# Side-chain swaps in a nanobody against MazF

A tryptophan on a β-strand marks the nanobody's site on MazF, an mRNA interferase from Bacillota. Other strand residues and several largely polar loops complete the surface.

Target sequence: MCKREKLINEIDRLSQEKYDGYESDKPLKMLEWYIKKFNLLNDAIKKKNQQIYRGEIYWCDLGENVGCEEVKLRPCVIIQNQKGNENAPTTIVAPITNTEINLPVAVPINRVEDSTITGTIDLGQIRVVSKGRLKGHIGNLKTGERKAVDRAILNSLGLYKYYKDNKDKSEKIRNLSNKVSNLTKLLNEITETLGVTDNSEILNVIKDLKD

Starting nanobody (VHH): EVQLVESGGGVVQPGGSLRLSCAASGFIFSEEQMYWYRQAAGIERELIASIILEANAEYVKSVKGRFTISRDNSENTMYLQMNSLRAEDTGLYYCAKRVDPNRLTREERRRGIYYWGQGTLVTVSS

Co-folded model of the target and the binder:
Amino acid sequence: MCKREKLINEIDRLSQEKYDGYESDKPLKMLEWYIKKFNLLNDAIKKKNQQIYRGEIYWCDLGENVGCEEVKLRPCVIIQNQKGNENAPTTIVAPITNTEINLPVAVPINRVEDSTITGTIDLGQIRVVSKGRLKGHIGNLKTGERKAVDRAILNSLGLYKYYKDNKDKSEKIRNLSNKVSNLTKLLNEITETLGVTDNSEILNVIKDLKD
Amino acid sequence: EVQLVESGGGVVQPGGSLRLSCAASGFIFSEEQMYWYRQAAGIERELIASIILEANAEYVKSVKGRFTISRDNSENTMYLQMNSLRAEDTGLYYCAKRVDPNRLTREERRRGIYYWGQGTLVTVSS
Repeated sequence: MCKREKLINEIDRLSQEKYDGYESDKPLKMLEWYIKKFNLLNDAIKKKNQQIYRGEIYWCDLGENVGCEEVKLRPCVIIQNQKGNENAPTTIVAPITNTEINLPVAVPINRVEDSTITGTIDLGQIRVVSKGRLKGHIGNLKTGERKAVDRAILNSLGLYKYYKDNKDKSEKIRNLSNKVSNLTKLLNEITETLGVTDNSEILNVIKDLKD
Repeated sequence: EVQLVESGGGVVQPGGSLRLSCAASGFIFSEEQMYWYRQAAGIERELIASIILEANAEYVKSVKGRFTISRDNSENTMYLQMNSLRAEDTGLYYCAKRVDPNRLTREERRRGIYYWGQGTLVTVSS
């Protein structure tokens, strides 16, 4: 039996089996999705250079997937950095779902501008997609939502502790810089008052004045 | 060139029904989210419904349950079935699609830039 015939027979057998935890039509939906994926090969080529921006929201065809992975055509947020978006035929997205998720990896959003889209961004479902899966442009995240998404990505990938440590160090550097600036001003006043140009001479001048 | 042509408007009594059509050309219709807007006298255009797939149709509260948006990709046509019409539904109804983001600068993408049809007038009066 040739390789093609073996594959066809196996697909036919698997599509007729029951899979506990899934709806009875899941295998048929997966086959229909695979047919659609062949058609998407052309879209991937056509859209490989499509300009997209981090924080934009697109309809994205997630299709049929395994387990609890998000499925169907749904709104997704572009989360890949802009250099990646410019240079790759793929991007990285997080889906927007109607399900309420009360976790650090979830970001509720207000109604997307110029649409009726609302919901929760699920940064626990981050995935790479071909630009060919992107359909209609919907809108953009607001600034506050973008910051919340950044935090949720860091939480989803186990990187939030690094971000917090860096932010704490940046605040310490700012505070120390202010202290250095104030002390430098004070020293300049002292040296000007004493008529010296070198801080090392301050004590000598003060010793001379004690007499 | 993108063209959107609305039809089906008219005069109807309160409680009546109308079906609007939007014939589209100049783009890949099946891949685009399409919109219906309306404009009453003295008011800015307001979004009323949008669709990319029938399962993903969205409506504003004021029309939900009364209006149904649909599309026929083989005919490049979008529809708006309007039932239980009220006087406040009177206005000029537009179909719209967003300008291709690849034709826009990043700053322009942040605004809602649309192609518009000429509109079809719906008058609900007793």

In the starting design, CDR1 and CDR2 meet this tryptophan, target W59, while CDR3 reaches target Q51, Y53, E56, D114 and H137. Numbering is sequential along each chain and follows no antibody scheme. All structures and outcomes are computed rather than measured, with each effect drawn from a comparison of predicted interfaces.

## N102F

The first candidate, N102F in CDR3, is predicted to bind far worse than the start. Binder N102 hydrogen-bonds to the backbone of target Q51, whereas the variant cannot be placed reliably on MazF. Phenylalanine is bulkier and has no side-chain group to form that bond, and either difference could matter.

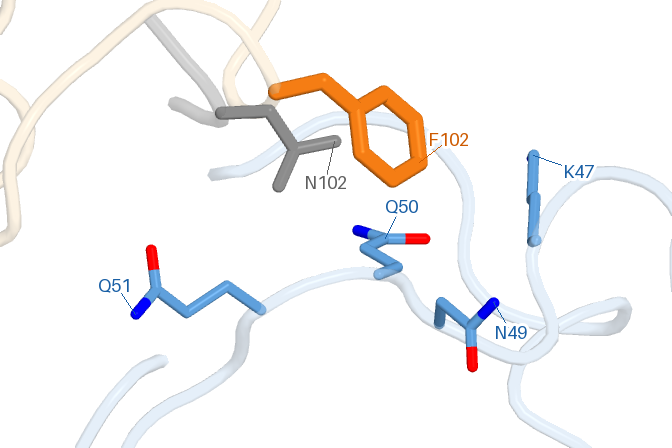
N102F beside target Q50 and Q51, with the old side chain in gray, the new one in orange and target residues in blue. These views use one predicted model apiece and draw its polar contacts as dashes; the description keeps to bonds found in a majority of the models.

## R98N

R98N, also in CDR3, is expected to reduce affinity sharply. Binder R98 forms a salt bridge with target D114 and lies against target H137, to which it also hydrogen-bonds. No dependable binding mode emerges with asparagine, which is neutral and probably too short to reach these partners.

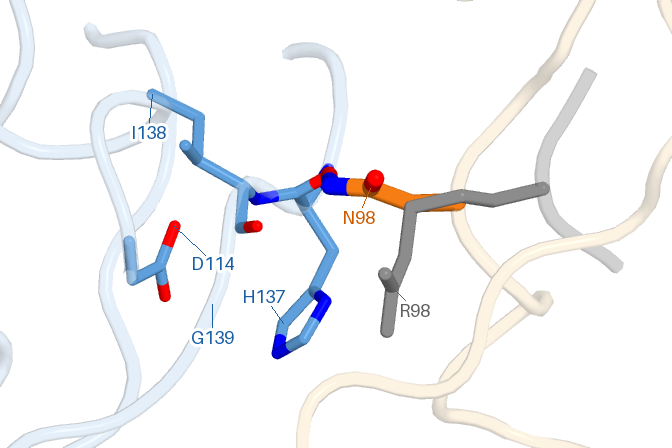
R98N with target D114, H137 and I138.

## R98K

With R98K, predicted binding is improved. The lysine gives up the salt bridge to target D114 and instead hydrogen-bonds to the backbone of target H137 and I138. Elsewhere, binder Q33 loses its packing against target W59, and binder Y114 its bond to the target D114 backbone. A long side chain ending in a compact positive group seems to suit the backbone carbonyls here. K98 is carried forward.

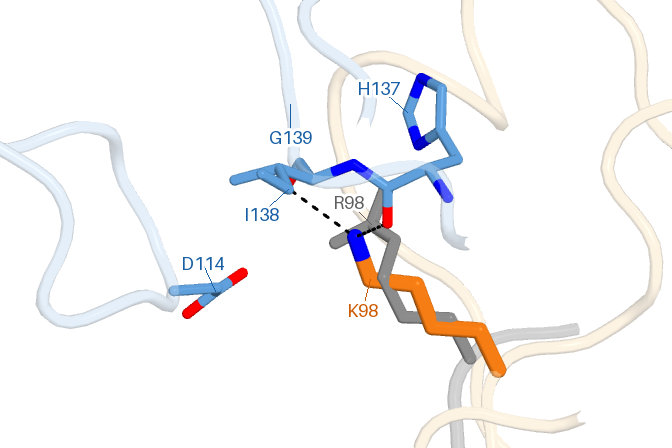
R98K alongside target D114, H137 and I138.

## R106S + R110K

The CDR3 pair R106S + R110K brings a predicted loss relative to the best design so far. Serine keeps the contact with target Y53 and removes a positive charge near target R146, while binder residue 110 only grazes target N140 in either form. These contacts do not explain the loss, and neither swap can be singled out.

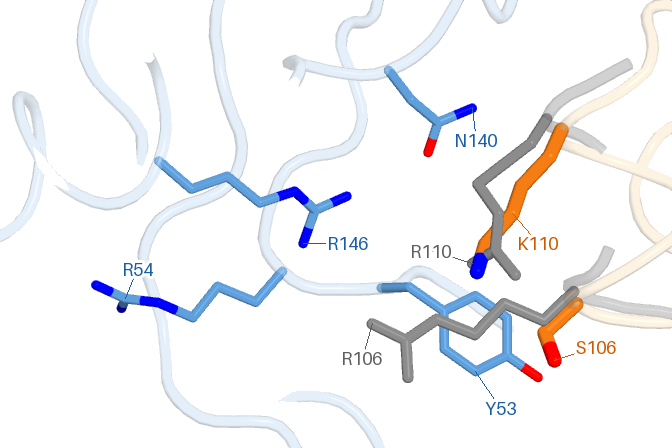
R106S + R110K near target Y53, N140 and R146.

## I52Q

The modelled interface deteriorates severely with I52Q in CDR2. Binder I52 rests against target W59 and L73, and with glutamine the nanobody's placement becomes uncertain. A polar amide is probably a poor match for these two hydrophobic side chains.

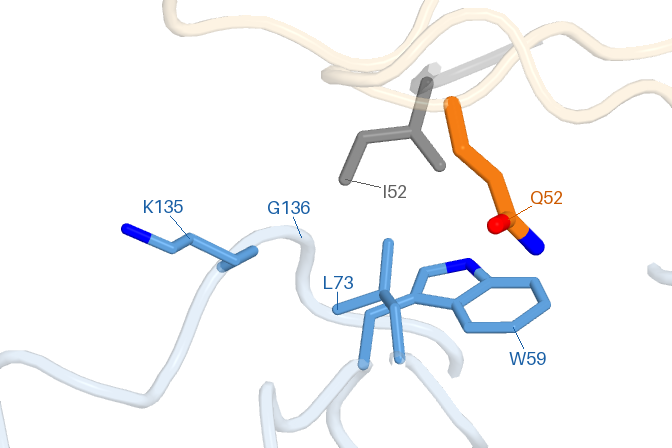
I52Q, laid onto the earlier design's pose, with target W59 and L73.

## E58Y + R110N

Combining E58Y in CDR2 with R110N in CDR3 is expected to reduce affinity. Binder E58 touches target W59, T116 and I117 and hydrogen-bonds to T116, but tyrosine finds no lasting partner. Binder N110 gains a hydrogen bond to target N140, while framework L47 loses contact with target S115. The losses along this target loop may outweigh the new bond, although the swaps are not tested separately.

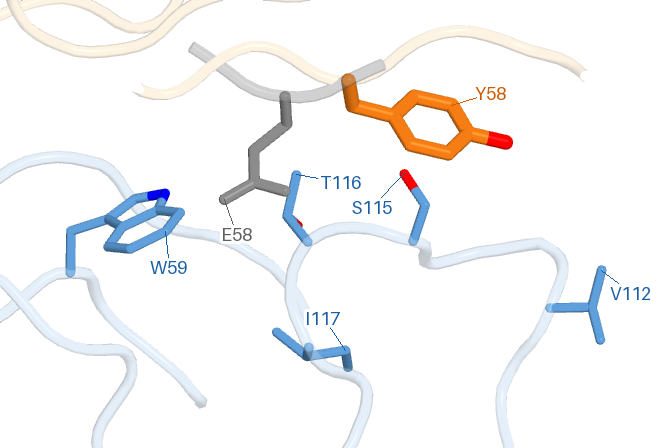
E58Y with target W59, S115, T116 and I117.

## R109Y + Y114F

R109Y + Y114F, both in CDR3, gives a large predicted loss. Binder R109 forms a salt bridge with target E56, lies against target Y53, and hydrogen-bonds to target Y58 and the Q51 backbone. Binder Y114 only brushes target D114. The candidate yields no trustworthy complex, and removing the arginine is the likelier cause, though the pair cannot establish that.

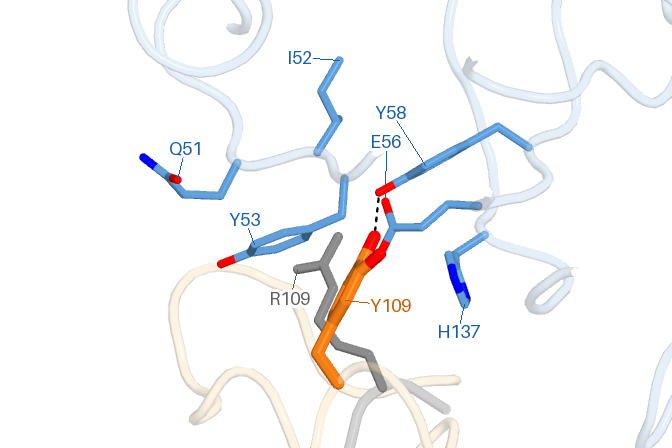
R109Y among target Q51, Y53, E56 and Y58.

## E31Y

Predicted binding is reduced by E31Y in CDR1. In the best design so far, binder E31 forms a salt bridge with target K46, whereas tyrosine makes only marginal contact with target D43. The ring appears to offer little in exchange for the lost charge pair.

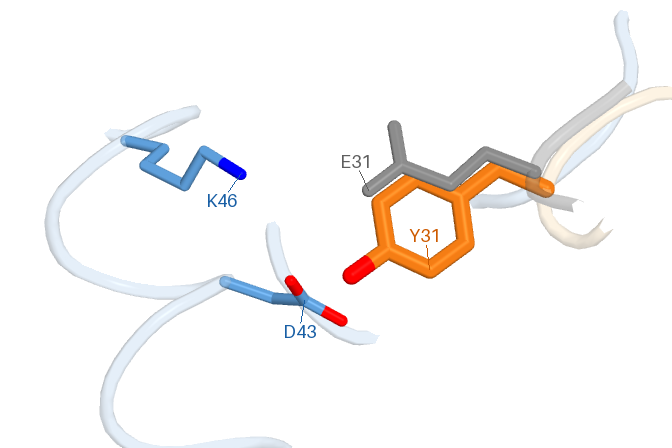
E31Y near target D43 and K46.

## R106N

The R106N candidate is predicted to bind much worse. Binder R106 leans on target Y53 despite the like charge of nearby target R146, and asparagine leaves the complex without a well-defined arrangement. Removing the charge is evidently not enough, perhaps because a short polar side chain offers the ring less nonpolar surface.

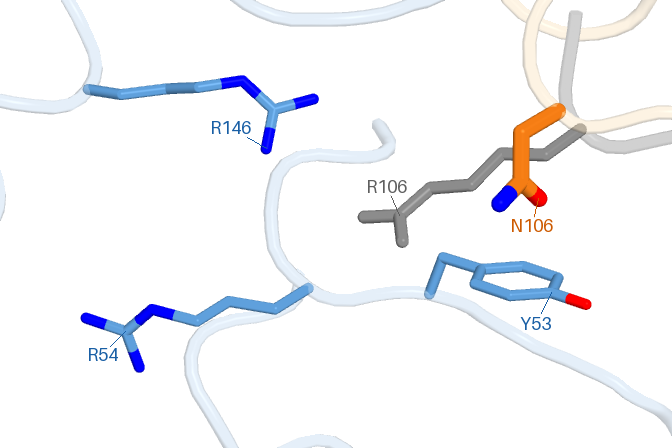
R106N with target Y53, R54 and R146.

## R106L + Y114N

R106L + Y114N is expected to reduce affinity greatly. The swaps replace the arginine lying on target Y53 and the tyrosine skimming target D114, and the resulting model is too uncertain to show new contacts. Leucine may have an unsuitable shape, or binder Y114 may help support CDR3, but the effects cannot be separated.

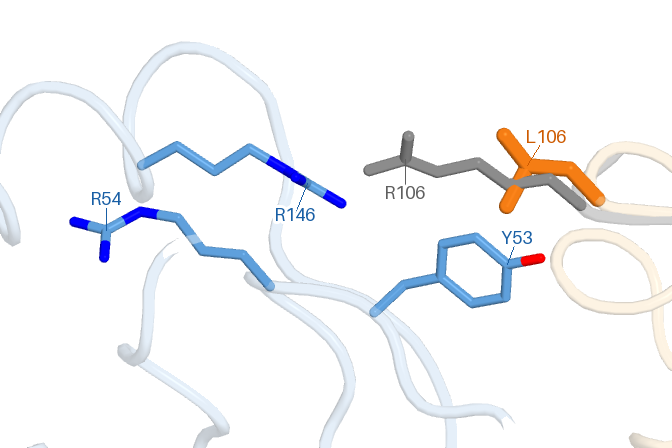
R106L beside target Y53, R54 and R146.

## Q33L

The modelled interface improves with Q33L in CDR1. Glutamine offers a hydrogen bond to target W59, whereas leucine nestles against target W59, G136 and I138. Framework L47 and V60 also gain contact with target T116, although binder K98 loses its bond to the target H137 backbone. Covering this nonpolar patch appears to be worth more than the polar bonds given up. L33 is retained alongside K98.

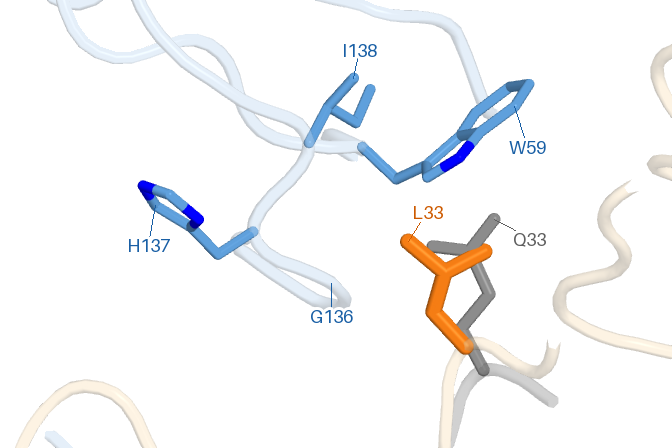
Q33L with target W59, G136 and I138.

## L53S + R106P

L53S in CDR2 together with R106P in CDR3 produces a predicted gain. Serine largely withdraws from target L73, which binder I52 now contacts again. Proline keeps the packing against target Y53 without placing a positive charge near target R146. Framework V60 shifts from target T116 to D114 and S115, while binder L47 and E58 lose target S115 and I117, respectively.

Proline may also stiffen CDR3 in a way that serine, asparagine and leucine cannot, but the gain belongs to the pair. Both swaps join the best design so far.

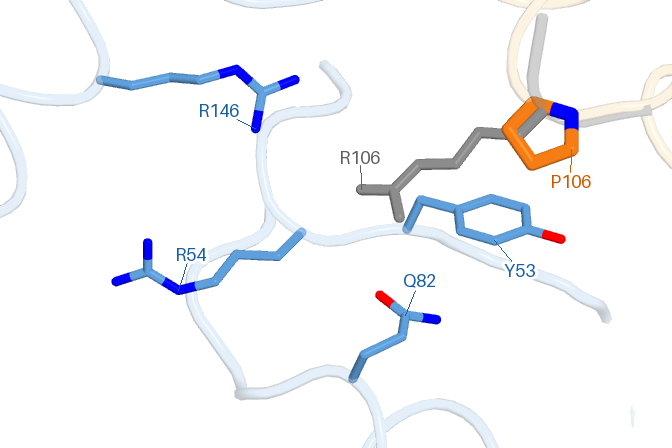
R106P near target Y53, R54 and R146.

## L33Q

The reversion L33Q is predicted to bind far worse. Glutamine touches and hydrogen-bonds to target W59 but leaves target G136 and I138. Contacts with the target loop from D114 to I117 are reshuffled, and binder E58 loses target W59. The preference for leucine thus holds in a second background, supporting the value of broader nonpolar packing here.

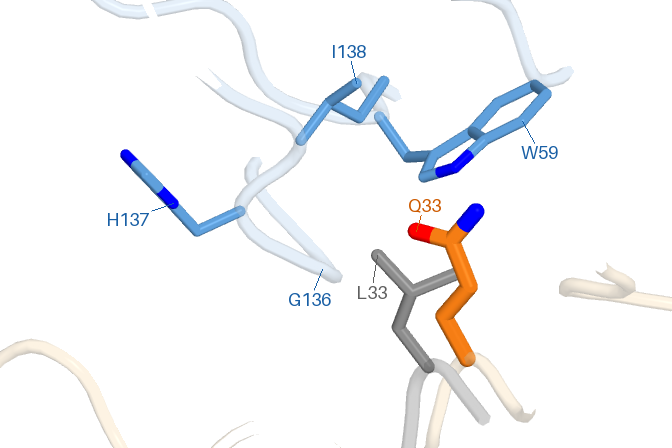
L33Q alongside target W59, G136 and I138.

## R109I

Predicted binding falls steeply with R109I. Isoleucine cannot reproduce the arginine's salt bridge to target E56 or its hydrogen bonds to target Q51 and Y58, and the nanobody has no reliable position. As a single swap, this candidate points directly to the importance of binder R109.

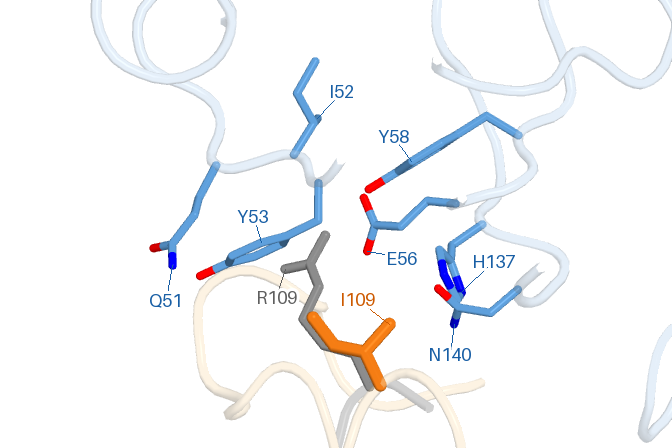
R109I with target Q51, Y53, E56 and Y58.

## I52L

I52L causes a large predicted loss. Leucine still meets target W59 and L73 and adds target K135, while binder N56 and L47 pick up target L73 and S115, respectively. However, binder L33 loses target G136 and I138, and framework V60 loses target D114. Moving the side chain's branch point may disturb neighboring packing, so hydrophobicity alone seems insufficient.

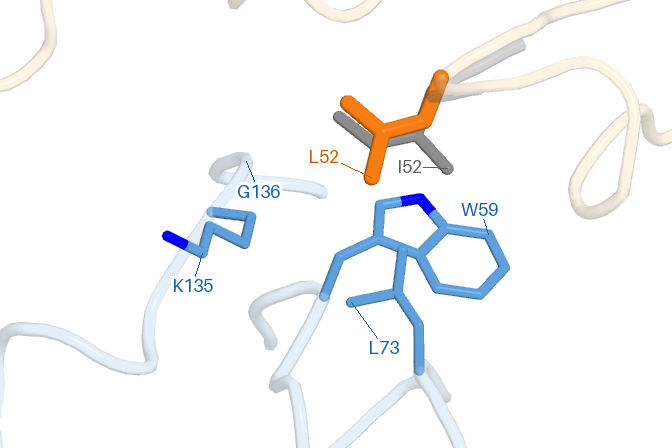
I52L beside target W59, L73 and K135.

## L33F + N56P

With L33F in CDR1 and N56P in CDR2, the modelled interface deteriorates drastically. Both original residues touch target W59, and no convincing complex is obtained after the swaps. Phenylalanine could crowd the space that leucine fills, and proline could distort CDR2, but their contributions are unresolved.

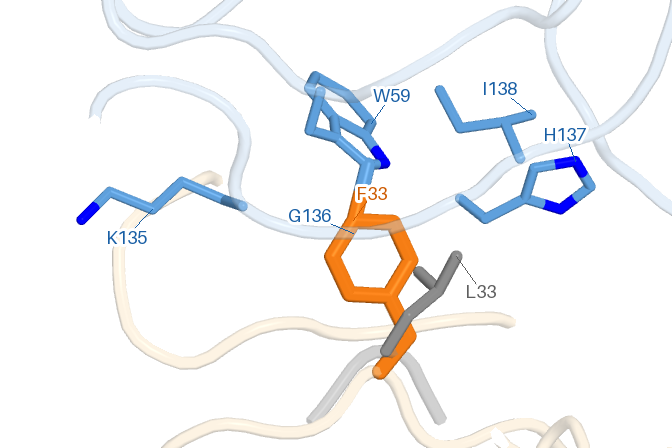
L33F among target W59, G136 and I138.

## I52V + R109P

The I52V + R109P candidate is expected to lose much of its affinity. Valine shortens the side chain facing target W59 and L73, while proline removes the polar network around target E56 and constrains the CDR3 backbone. The binding geometry is uncertain. Given R109I, losing the arginine could suffice, so little can be concluded about valine.

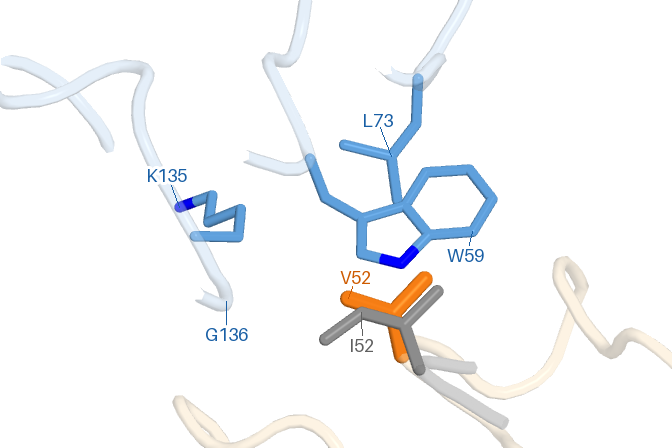
I52V with target W59, L73 and K135.

## R109F

R109F is predicted to bind much worse than the best design so far. A phenyl ring could in principle stack on target Y53, but it cannot replace the arginine's bonds to target Q51, E56 and Y58, and no credible placement results. All the replacements tried here are consistent with a need for arginine's charge and hydrogen-bond donors.

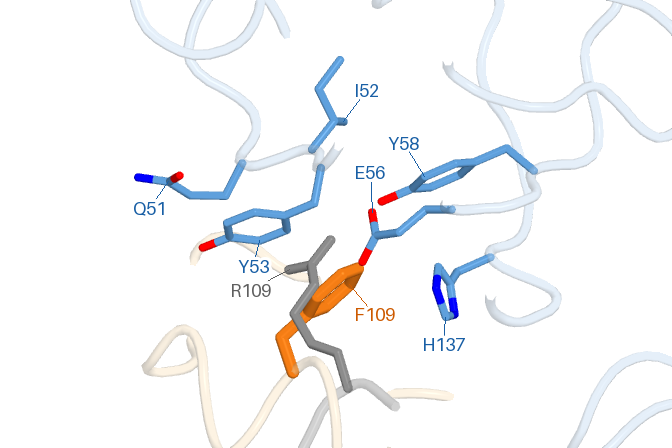
R109F near target Q51, Y53, E56 and Y58.

## Q33L + L53S + R98K + R106P

The best design overall comes from the L53S + R106P candidate and also carries R98K and Q33L. It is predicted to bind far better than the start, and its interface is modelled with confidence.

Final sequence: EVQLVESGGGVVQPGGSLRLSCAASGFIFSEELMYWYRQAAGIERELIASIISEANAEYVKSVKGRFTISRDNSENTMYLQMNSLRAEDTGLYYCAKKVDPNRLTPEERRRGIYYWGQGTLVTVSS

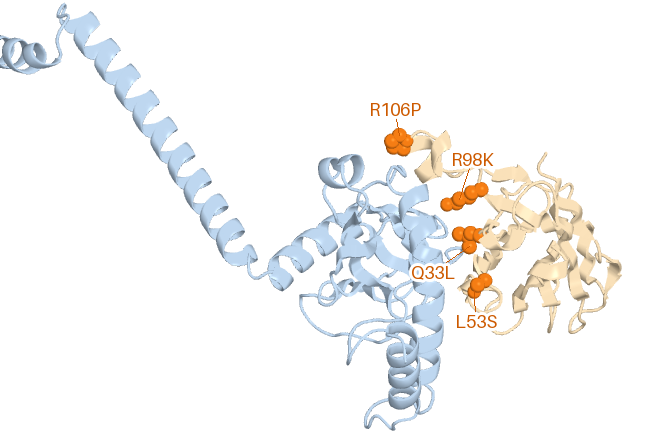
The whole final complex, with MazF in pale blue, the nanobody in pale orange and side chains that differ from the start as orange spheres.

## What MazF wants from a binder

Around target W59, the predictions favor closely fitted aliphatic side chains: leucine at binder position 33, reaching target G136 and I138, and isoleucine at position 52, reaching target L73. Binder N56 and E58 flank the tryptophan, and framework L47 and V60 meet the target loop from D114 to T116. Glutamate is preferred to tyrosine at binder position 31.

In CDR3, they favor specific polar partners: R109 for target Q51, Y53, E56 and Y58, N102 for the target Q51 backbone, and K98 for the backbone of target H137 and I138. Binder P106 against target Y53 is favored in combination with binder S53.

The swaps to avoid in the binder, on these predictions, are replacing R109, placing phenylalanine at 102, using asparagine at 98 or 106, and putting glutamine at 33 or 52. Shape appears to count as well as polarity, since even leucine in place of binder I52 is expected to reduce affinity sharply.